The target is the Phage-Barnase-EndoU-ColicinE5/D-RelE like nuclease 3 domain-containing protein from Gammaproteobacteria.

Target sequence: MNVLLPGDVSHQVLNNKKTKNARVTNSKGTTSFGQIPKLNSQFPEAEVILKLGDPGFYDLKVKQLKGAFGLRHIWDKHRSEINAQDASDVVKFIENVIRGGAEVLIEYGKDPNKPIILESSSGMVIVELKRPQGEDPYYSIVTAYDRKSHPGTLMGTL

Starting minibinder sequence: DESDFERFFRALLRELVRNGGSFEAYAAVDQALYEAFERLLRNSKSDDKATYEEYTRLRRELFRAFMREARERA

Here is the predicted structure of the unmutated complex.
């Protein structure tokens, strides 16, 4: 498994699409950004993980951004909103949102694989449950941005 | 003085308890609270931050009530 420190993620690395499944550590050099408790039978207790990710591809046929997730997506789409100058700043923003007491929200009325929302006074982090064969499940960070009004049923706290 | 919004919220809490605090009741009441909040935001010309903070406080209070009811049924 490829693991990167935030300081080793240069602007060149942010702007390419290689090794999108590599994990980027928190500021302490570990891969977990926090633990989501068991919310129900569908959402187990598991760690929150940041991947290097992909800035995505805009599909002109459906007018939607597709395939965007992780550090590269947050950098590409939200860096000015969260005042990030480099990958380390993005990591710090995520840590500040998730820092103890973040609320865990689920949006109902959509696809059961719907993202889970982590919300605090510092902002929003959106995660998606991953269940790889032969590995423990984990929550992969899809995106992060400044605090906004957001629908969702509170299911727990970190 | 108690606002119309707070009176509405208390009615939601009573509905949750009346239905035994089931998850289905909680989800329905939670959606009703969110819809009231969104209506308030659309009609407000000021201080979206304060309105959002009040919604967040009430959402948290509703969750605690749900957890209390769920514990009593276990």
């Amino acid at each position: 498994m490829n693991v990167l420190l935030p300081g080793d993620v240069s602007h060149q690395v942010l702007n390419n699409k290689k090794t999108k499944n590599a994990r980027v550590t928190n500021s302490k050099g570990t891969t977990s950004f926090g633990q989501i408790p068991k919310l129900n039978s569908q959402f187990p207790e598991a760690e929150v993980i940041l991947k290097l990710g992909d800035p995505g591809f805009y599909d002109l046929k459906v007018k939607q951004l597709k395939g965007a997730f992780g550090l590269r997506h947050i950098w590409d789409k939200h860096r000015s909103e969260i005042n990030a100058q480099d990958a380390s700043d993005v990591v710090k923003f995520i840590e500040n949102v998730i820092r103890g007491g973040a609320e865990v929200l689920i949006e109902y009325g959509k696809d059961p694989n719907k993202p889970i929302i982590l919300e605090s006074s510092s902002g929003m982090v959106i995660v998606e449950l991953k269940r790889p064969q032969g590995e423990d499940p984990y929550y992969s960070i899809v995106t992060a941005y400044d605090r906004k009004s957001h629908p969702g049923t509170l299911m727990g706290t970190l | 003085d108690e606002s119309d919004f707070e009176r509405f919220f208390r009615a939601l809490l009573r509905e949750l308890v009346r239905n035994g605090g089931s998850f289905e009741a909680y989800a329905a009441v939670d959606q009703a609270l969110y819809e009231a909040f969104e209506r308030l935001l659309r009609n407000s010309k000021s201080d979206d931050k304060a309105t959002y903070e009040e919604y967040t406080r009430l959402r948290r209070e509703l969750f605690r009530a749900f957890m209390r009811e769920a514990r009593e049924r276990a």

All structures and binding effects here are computed predictions, not experimental measurements.

Problem: With the starting binder as the working design, what happens on changing its Asp30 to Glu, in helix 2?

Solution: The variant scores below the working design and is set aside. Asp30 rests against target Thr153 and hydrogen-bonds to it, whereas the Glu variant cannot be placed reliably on the target. The charge is the same, so the extra length may be what fits poorly.

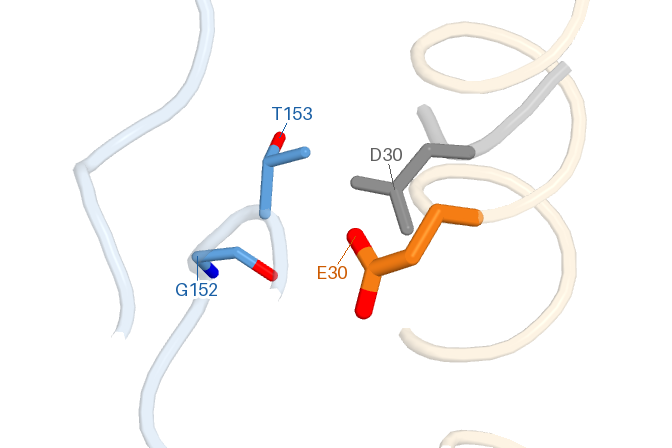
Binder Asp30 to Glu near target Gly152 and Thr153, with the old side chain gray, the new one orange and target residues blue. Only one of the repeated predictions is pictured each time, with dashes for its possible hydrogen bonds; the text goes by what most predictions agree on, which may be fewer bonds.

Problem: How does changing binder Asp30 to Pro compare?

Solution: It comes out behind in the prediction, with no dependable binding position. Proline's side chain cannot hydrogen-bond to target Thr153, and its ring probably disturbs the helix. Asp30 stays.

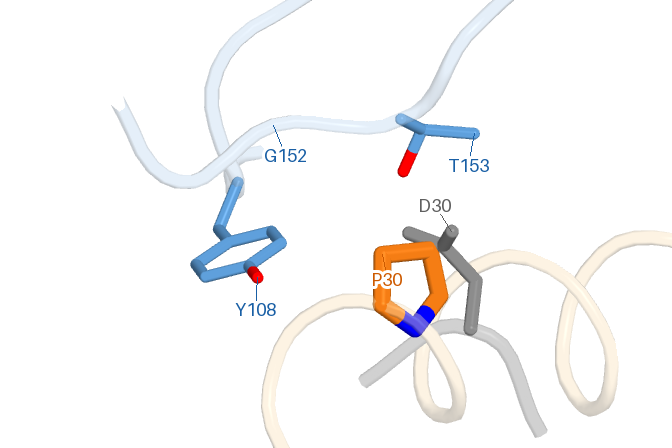
Binder Asp30 to Pro near target Tyr108, Gly152 and Thr153.

Problem: What comes of changing binder Ala27 to Val, also in helix 2?

Solution: The change is computed to be favorable and enters the working design. Ala27 makes no consistent contact, but the larger valine reaches target Tyr108. This nonpolar contact seems to outweigh losses elsewhere, including the hydrogen bond from binder Glu38 to target Ser149.

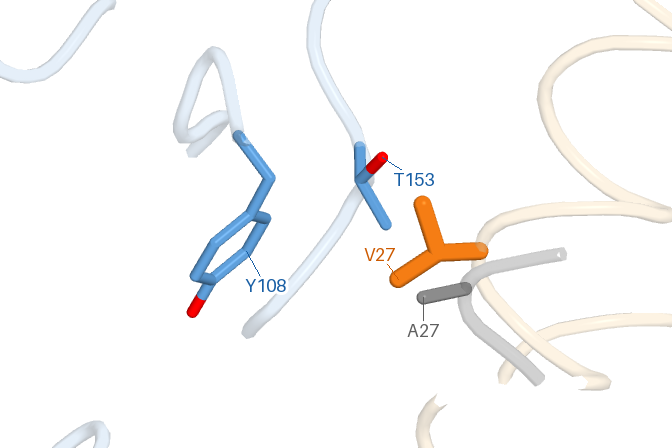
Binder Ala27 to Val near target Tyr108 and Thr153.

Problem: Suppose the binder changes Phe23 to Val in helix 2 and Phe63 to Leu in helix 3?

Solution: The pair scores below the working design and is dropped. Val23 keeps target Tyr108 but loses Met155, while Leu63 touches target Leu154, Met155 and Gly156 as Phe63 did. Hydrogen bonds from binder Asp30 to target Thr153 and binder Tyr52 to target Glu119 also disappear. Valine may be too short, but neither change is tested alone.

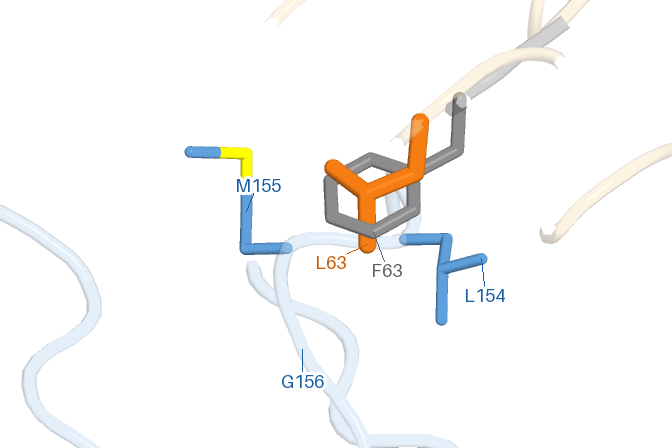
Binder Phe63 to Leu near target Leu154, Met155 and Gly156.

Problem: What follows from changing binder Tyr34 to Glu in helix 2 and Arg60 to Gln in helix 3?

Solution: This variant falls far behind in the prediction and is discarded. Its placement is uncertain. It gives up both the ring lying against target His150 and Pro151 and the positive charge paired with target Glu103, and either loss could matter.

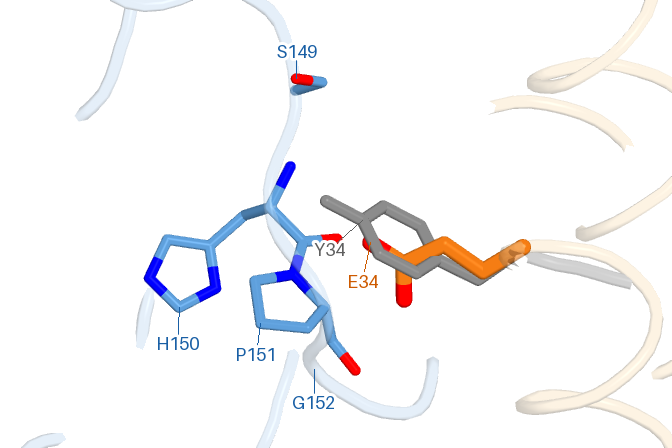
Binder Tyr34 to Glu, overlaid on the earlier design's pose, near target Ser149, His150, Pro151 and Gly152.

Problem: What is the effect of changing binder Phe23 to Leu?

Solution: It scores far above the working design, so Leu23 joins Val27. Phe23 touches target Tyr108 and Met155, and leucine keeps only Met155. Meanwhile binder Tyr26 gains contact with Met155, and binder Glu53 forms a salt bridge with target Arg147. Leucine may let the helices settle better while still reaching the methionine that valine missed.

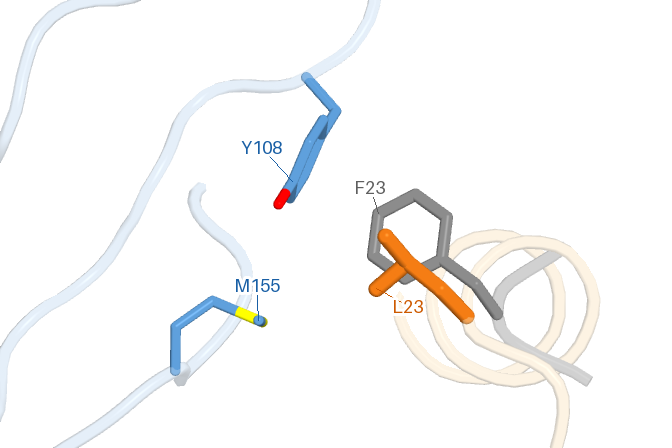
Binder Phe23 to Leu near target Tyr108 and Met155.

Problem: How does the binder respond to changing Arg59 to Val, in helix 3?

Solution: The change is computed to be strongly unfavorable, and Arg59 stays. Arginine forms salt bridges with target Glu103 and Glu119 while lying against Leu105 and Leu154. Valine has neither the reach nor the charge, which probably explains why no reliable complex emerges.

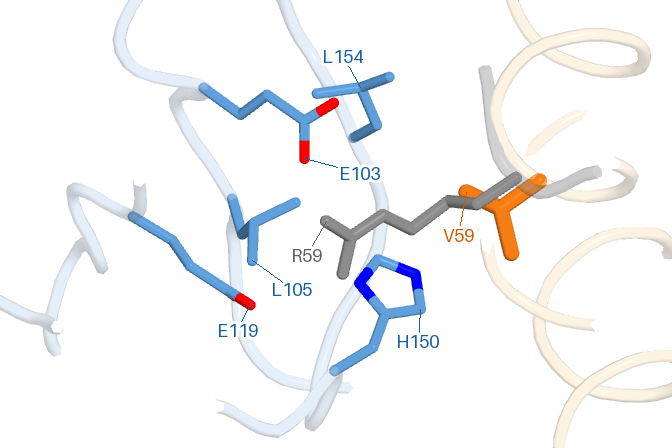
Binder Arg59 to Val near target Glu103, Leu105, Glu119, His150 and Leu154.

Problem: Where does changing binder Phe63 to Trp leave the design?

Solution: The variant comes out behind in the prediction and is not kept. The larger ring retains target Leu154 and Met155 and adds Gly156 and Thr157, but the salt bridge from binder Glu53 to target Arg147 is lost. The contacts do not clearly explain the result.

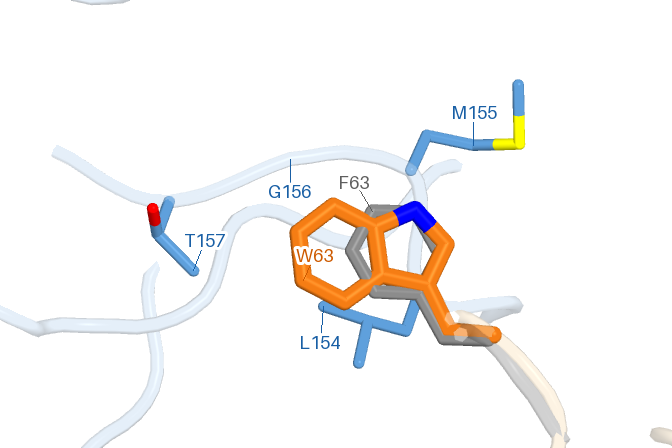
Binder Phe63 to Trp near target Leu154, Met155, Gly156 and Thr157.

Problem: What if the binder changes Gln31 to Arg and Tyr34 to Val, both in helix 2?

Solution: Together they score below the working design, which stands. Gln31 only grazes target Tyr108, whereas Arg31 hydrogen-bonds to the backbone of target His150 and Pro151. Val34, however, loses tyrosine's contact with those residues. Binder Phe37 and Tyr52 also leave target Ser149, and binder Asp30 loses its hydrogen bond. The new bonds apparently do not compensate.

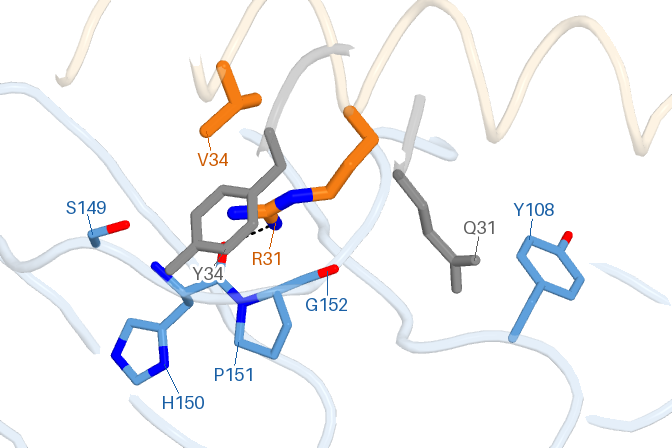
Binder Gln31 to Arg and Tyr34 to Val near target Tyr108, Ser149, His150, Pro151 and Gly152.

Problem: What does changing binder Arg60 to Glu do?

Solution: It scores far below the working design and is set aside. No trustworthy placement is found. Arg60 forms a salt bridge with target Glu103, so reversing its charge likely turns attraction into repulsion.

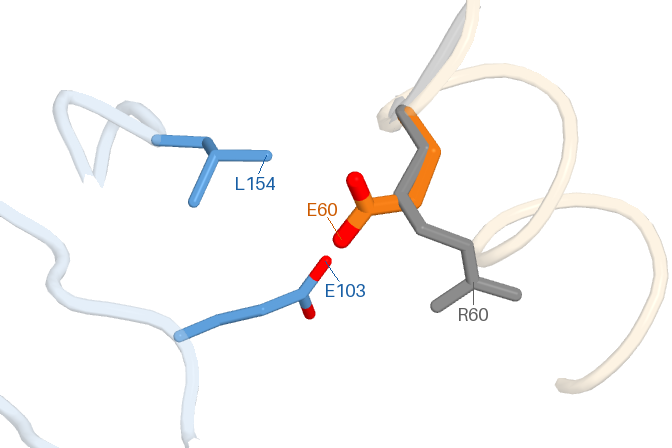
Binder Arg60 to Glu, overlaid on the earlier design's pose, near target Glu103 and Leu154.

Problem: And changing binder Arg60 to Ile?

Solution: This too is computed to be strongly unfavorable, with an uncertain binding position, so Arg60 remains. Isoleucine would not repel target Glu103, which suggests that losing the long, positive side chain is costly in itself.

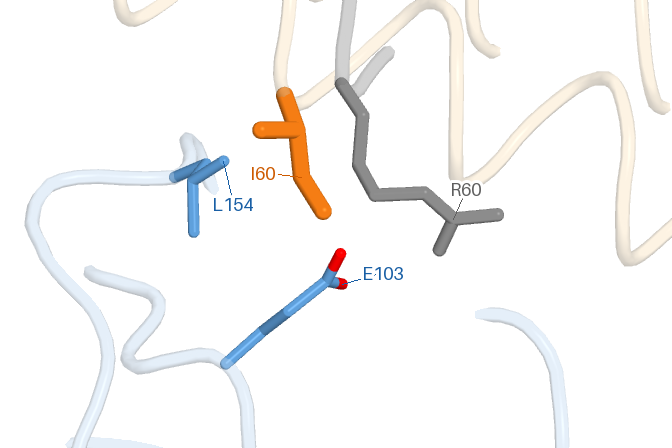
Binder Arg60 to Ile near target Glu103 and Leu154.

Problem: How do the binder changes Tyr34 to Ser and Phe37 to Met, in helix 2, fare together?

Solution: They come out far behind in the prediction and are dropped. Ser34 only brushes target His150 and loses Pro151, while Met37 does not keep phenylalanine's contact with target Ser149. Binder Tyr52 also leaves Ser149, and binder Glu53 loses its salt bridge. This target loop seems to suit broad aromatic rings, though the two effects cannot be separated.

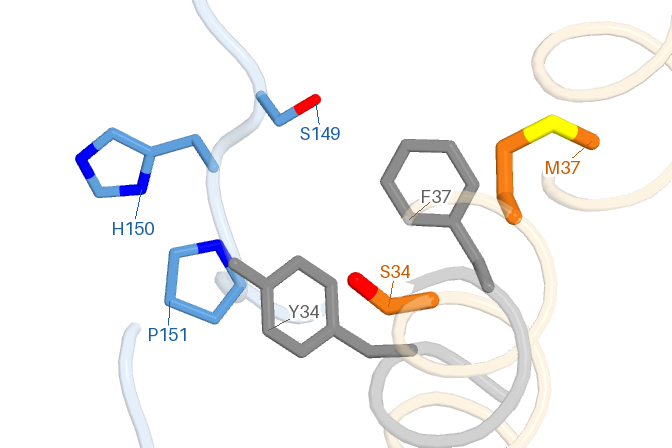
Binder Tyr34 to Ser and Phe37 to Met near target Ser149, His150 and Pro151.

Problem: What results from changing binder Tyr52 to Asp, in helix 3?

Solution: The change is computed to be unfavorable, and Tyr52 stays. Tyrosine hydrogen-bonds to target Glu119 and lies along Arg147, Lys148 and Ser149. Aspartate trades all this for a salt bridge with Arg147, and binder Glu53 loses its own bridge to that residue. The new charge pair thus appears to add little.

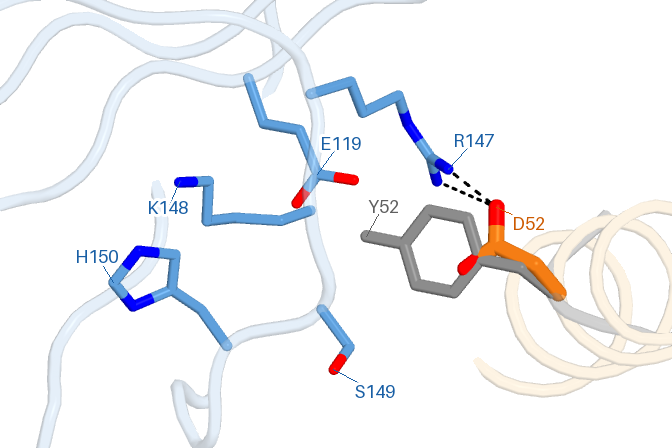
Binder Tyr52 to Asp near target Glu119, Arg147, Lys148, Ser149 and His150.

Problem: How does changing binder Arg59 to His turn out?

Solution: The variant scores far below the working design and is discarded. As with valine, its position on the target is unresolved. Histidine is shorter than arginine and mostly uncharged at neutral pH, so it probably cannot bridge target Glu103 and Glu119.

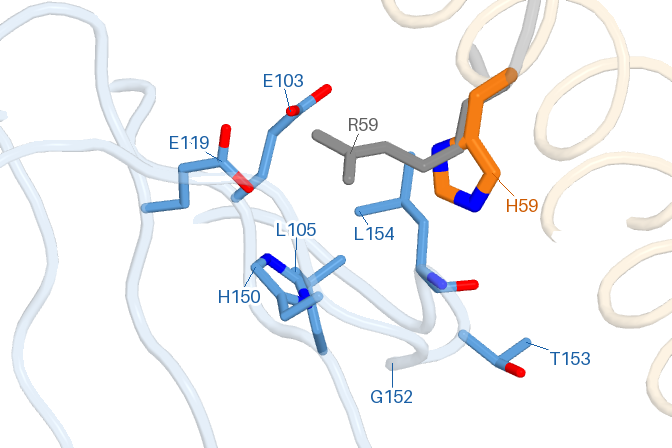
Binder Arg59 to His, overlaid on the earlier design's pose, near target Glu103, Leu105, Glu119 and Leu154.

Problem: What about changing binder Tyr55 to Glu and Phe63 to Pro, both in helix 3?

Solution: The pair lands far behind in the prediction, yields no dependable complex and is not kept. Tyr55 only skims target His150 and Gly152, while Phe63 covers target Leu154 and Met155. Proline may strip that cover and kink the helix, but the added negative charge could also contribute.

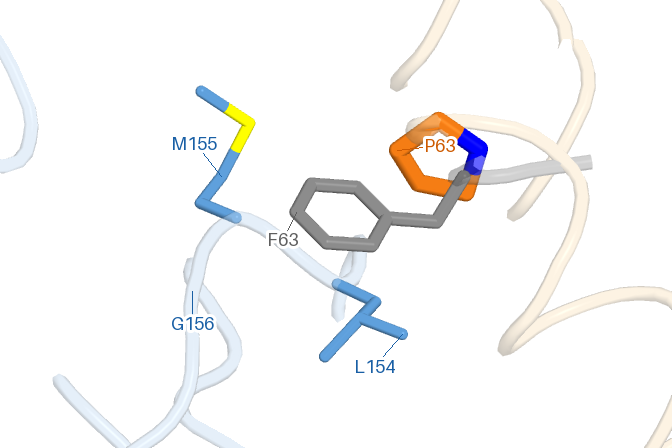
Binder Phe63 to Pro, overlaid on the earlier design's pose, near target Leu154, Met155 and Gly156.

Problem: What happens on changing binder Asp30 to Ser and Tyr34 to Phe?

Solution: The variant scores above the working design and replaces it. Ser30 keeps the contact and hydrogen bond with target Thr153, and Phe34 still lies against target His150 and Pro151. Binder Phe63 regains target Gly156, and binder Arg59 and Arg60 no longer sit close to the like-charged target Arg147. Aspartate's charge and tyrosine's hydroxyl seem dispensable, although neither change can be credited alone.

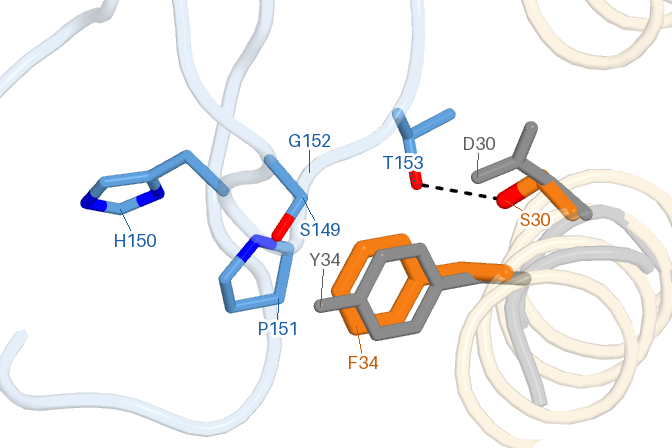
Binder Asp30 to Ser and Tyr34 to Phe near target Ser149, His150, Pro151, Gly152 and Thr153.

This is the best design overall. It carries Phe23 to Leu, Ala27 to Val, Asp30 to Ser and Tyr34 to Phe, scores far above the start and has a confidently predicted interface.

Final sequence: DESDFERFFRALLRELVRNGGSLEAYVAVSQALFEAFERLLRNSKSDDKATYEEYTRLRRELFRAFMREARERA

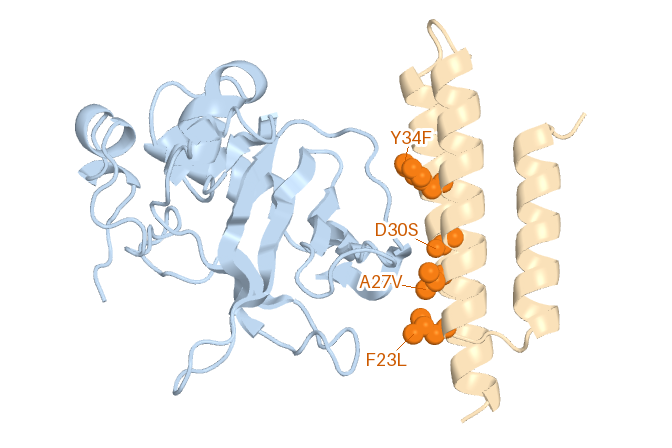
The final complex, with the target pale blue, the binder pale orange and side chains that differ from the start as orange spheres.

On binder helix 3, the predictions favor long, positive side chains facing the target's acids: Arg59 for Glu103 and Glu119, and Arg60 for Glu103. Binder Tyr52 links target Glu119 to the Arg147 to Ser149 loop, binder Glu53 pairs with target Arg147, and binder Phe63 covers target Leu154 through Gly156.

On helix 2, they favor medium nonpolar side chains, Leu23 against target Met155 and Val27 against target Tyr108, and a short hydrogen-bonding residue at position 30 for target Thr153. Rings complete the interface, with binder Tyr26 along target Thr153 to Met155, binder Phe34 on target His150 and Pro151, and binder Phe37 on target Ser149.

The predictions argue against replacing either of those arginines, trading the loop-facing rings for non-aromatic residues, lengthening position 30, enlarging position 63 to tryptophan or putting proline in the binding helices.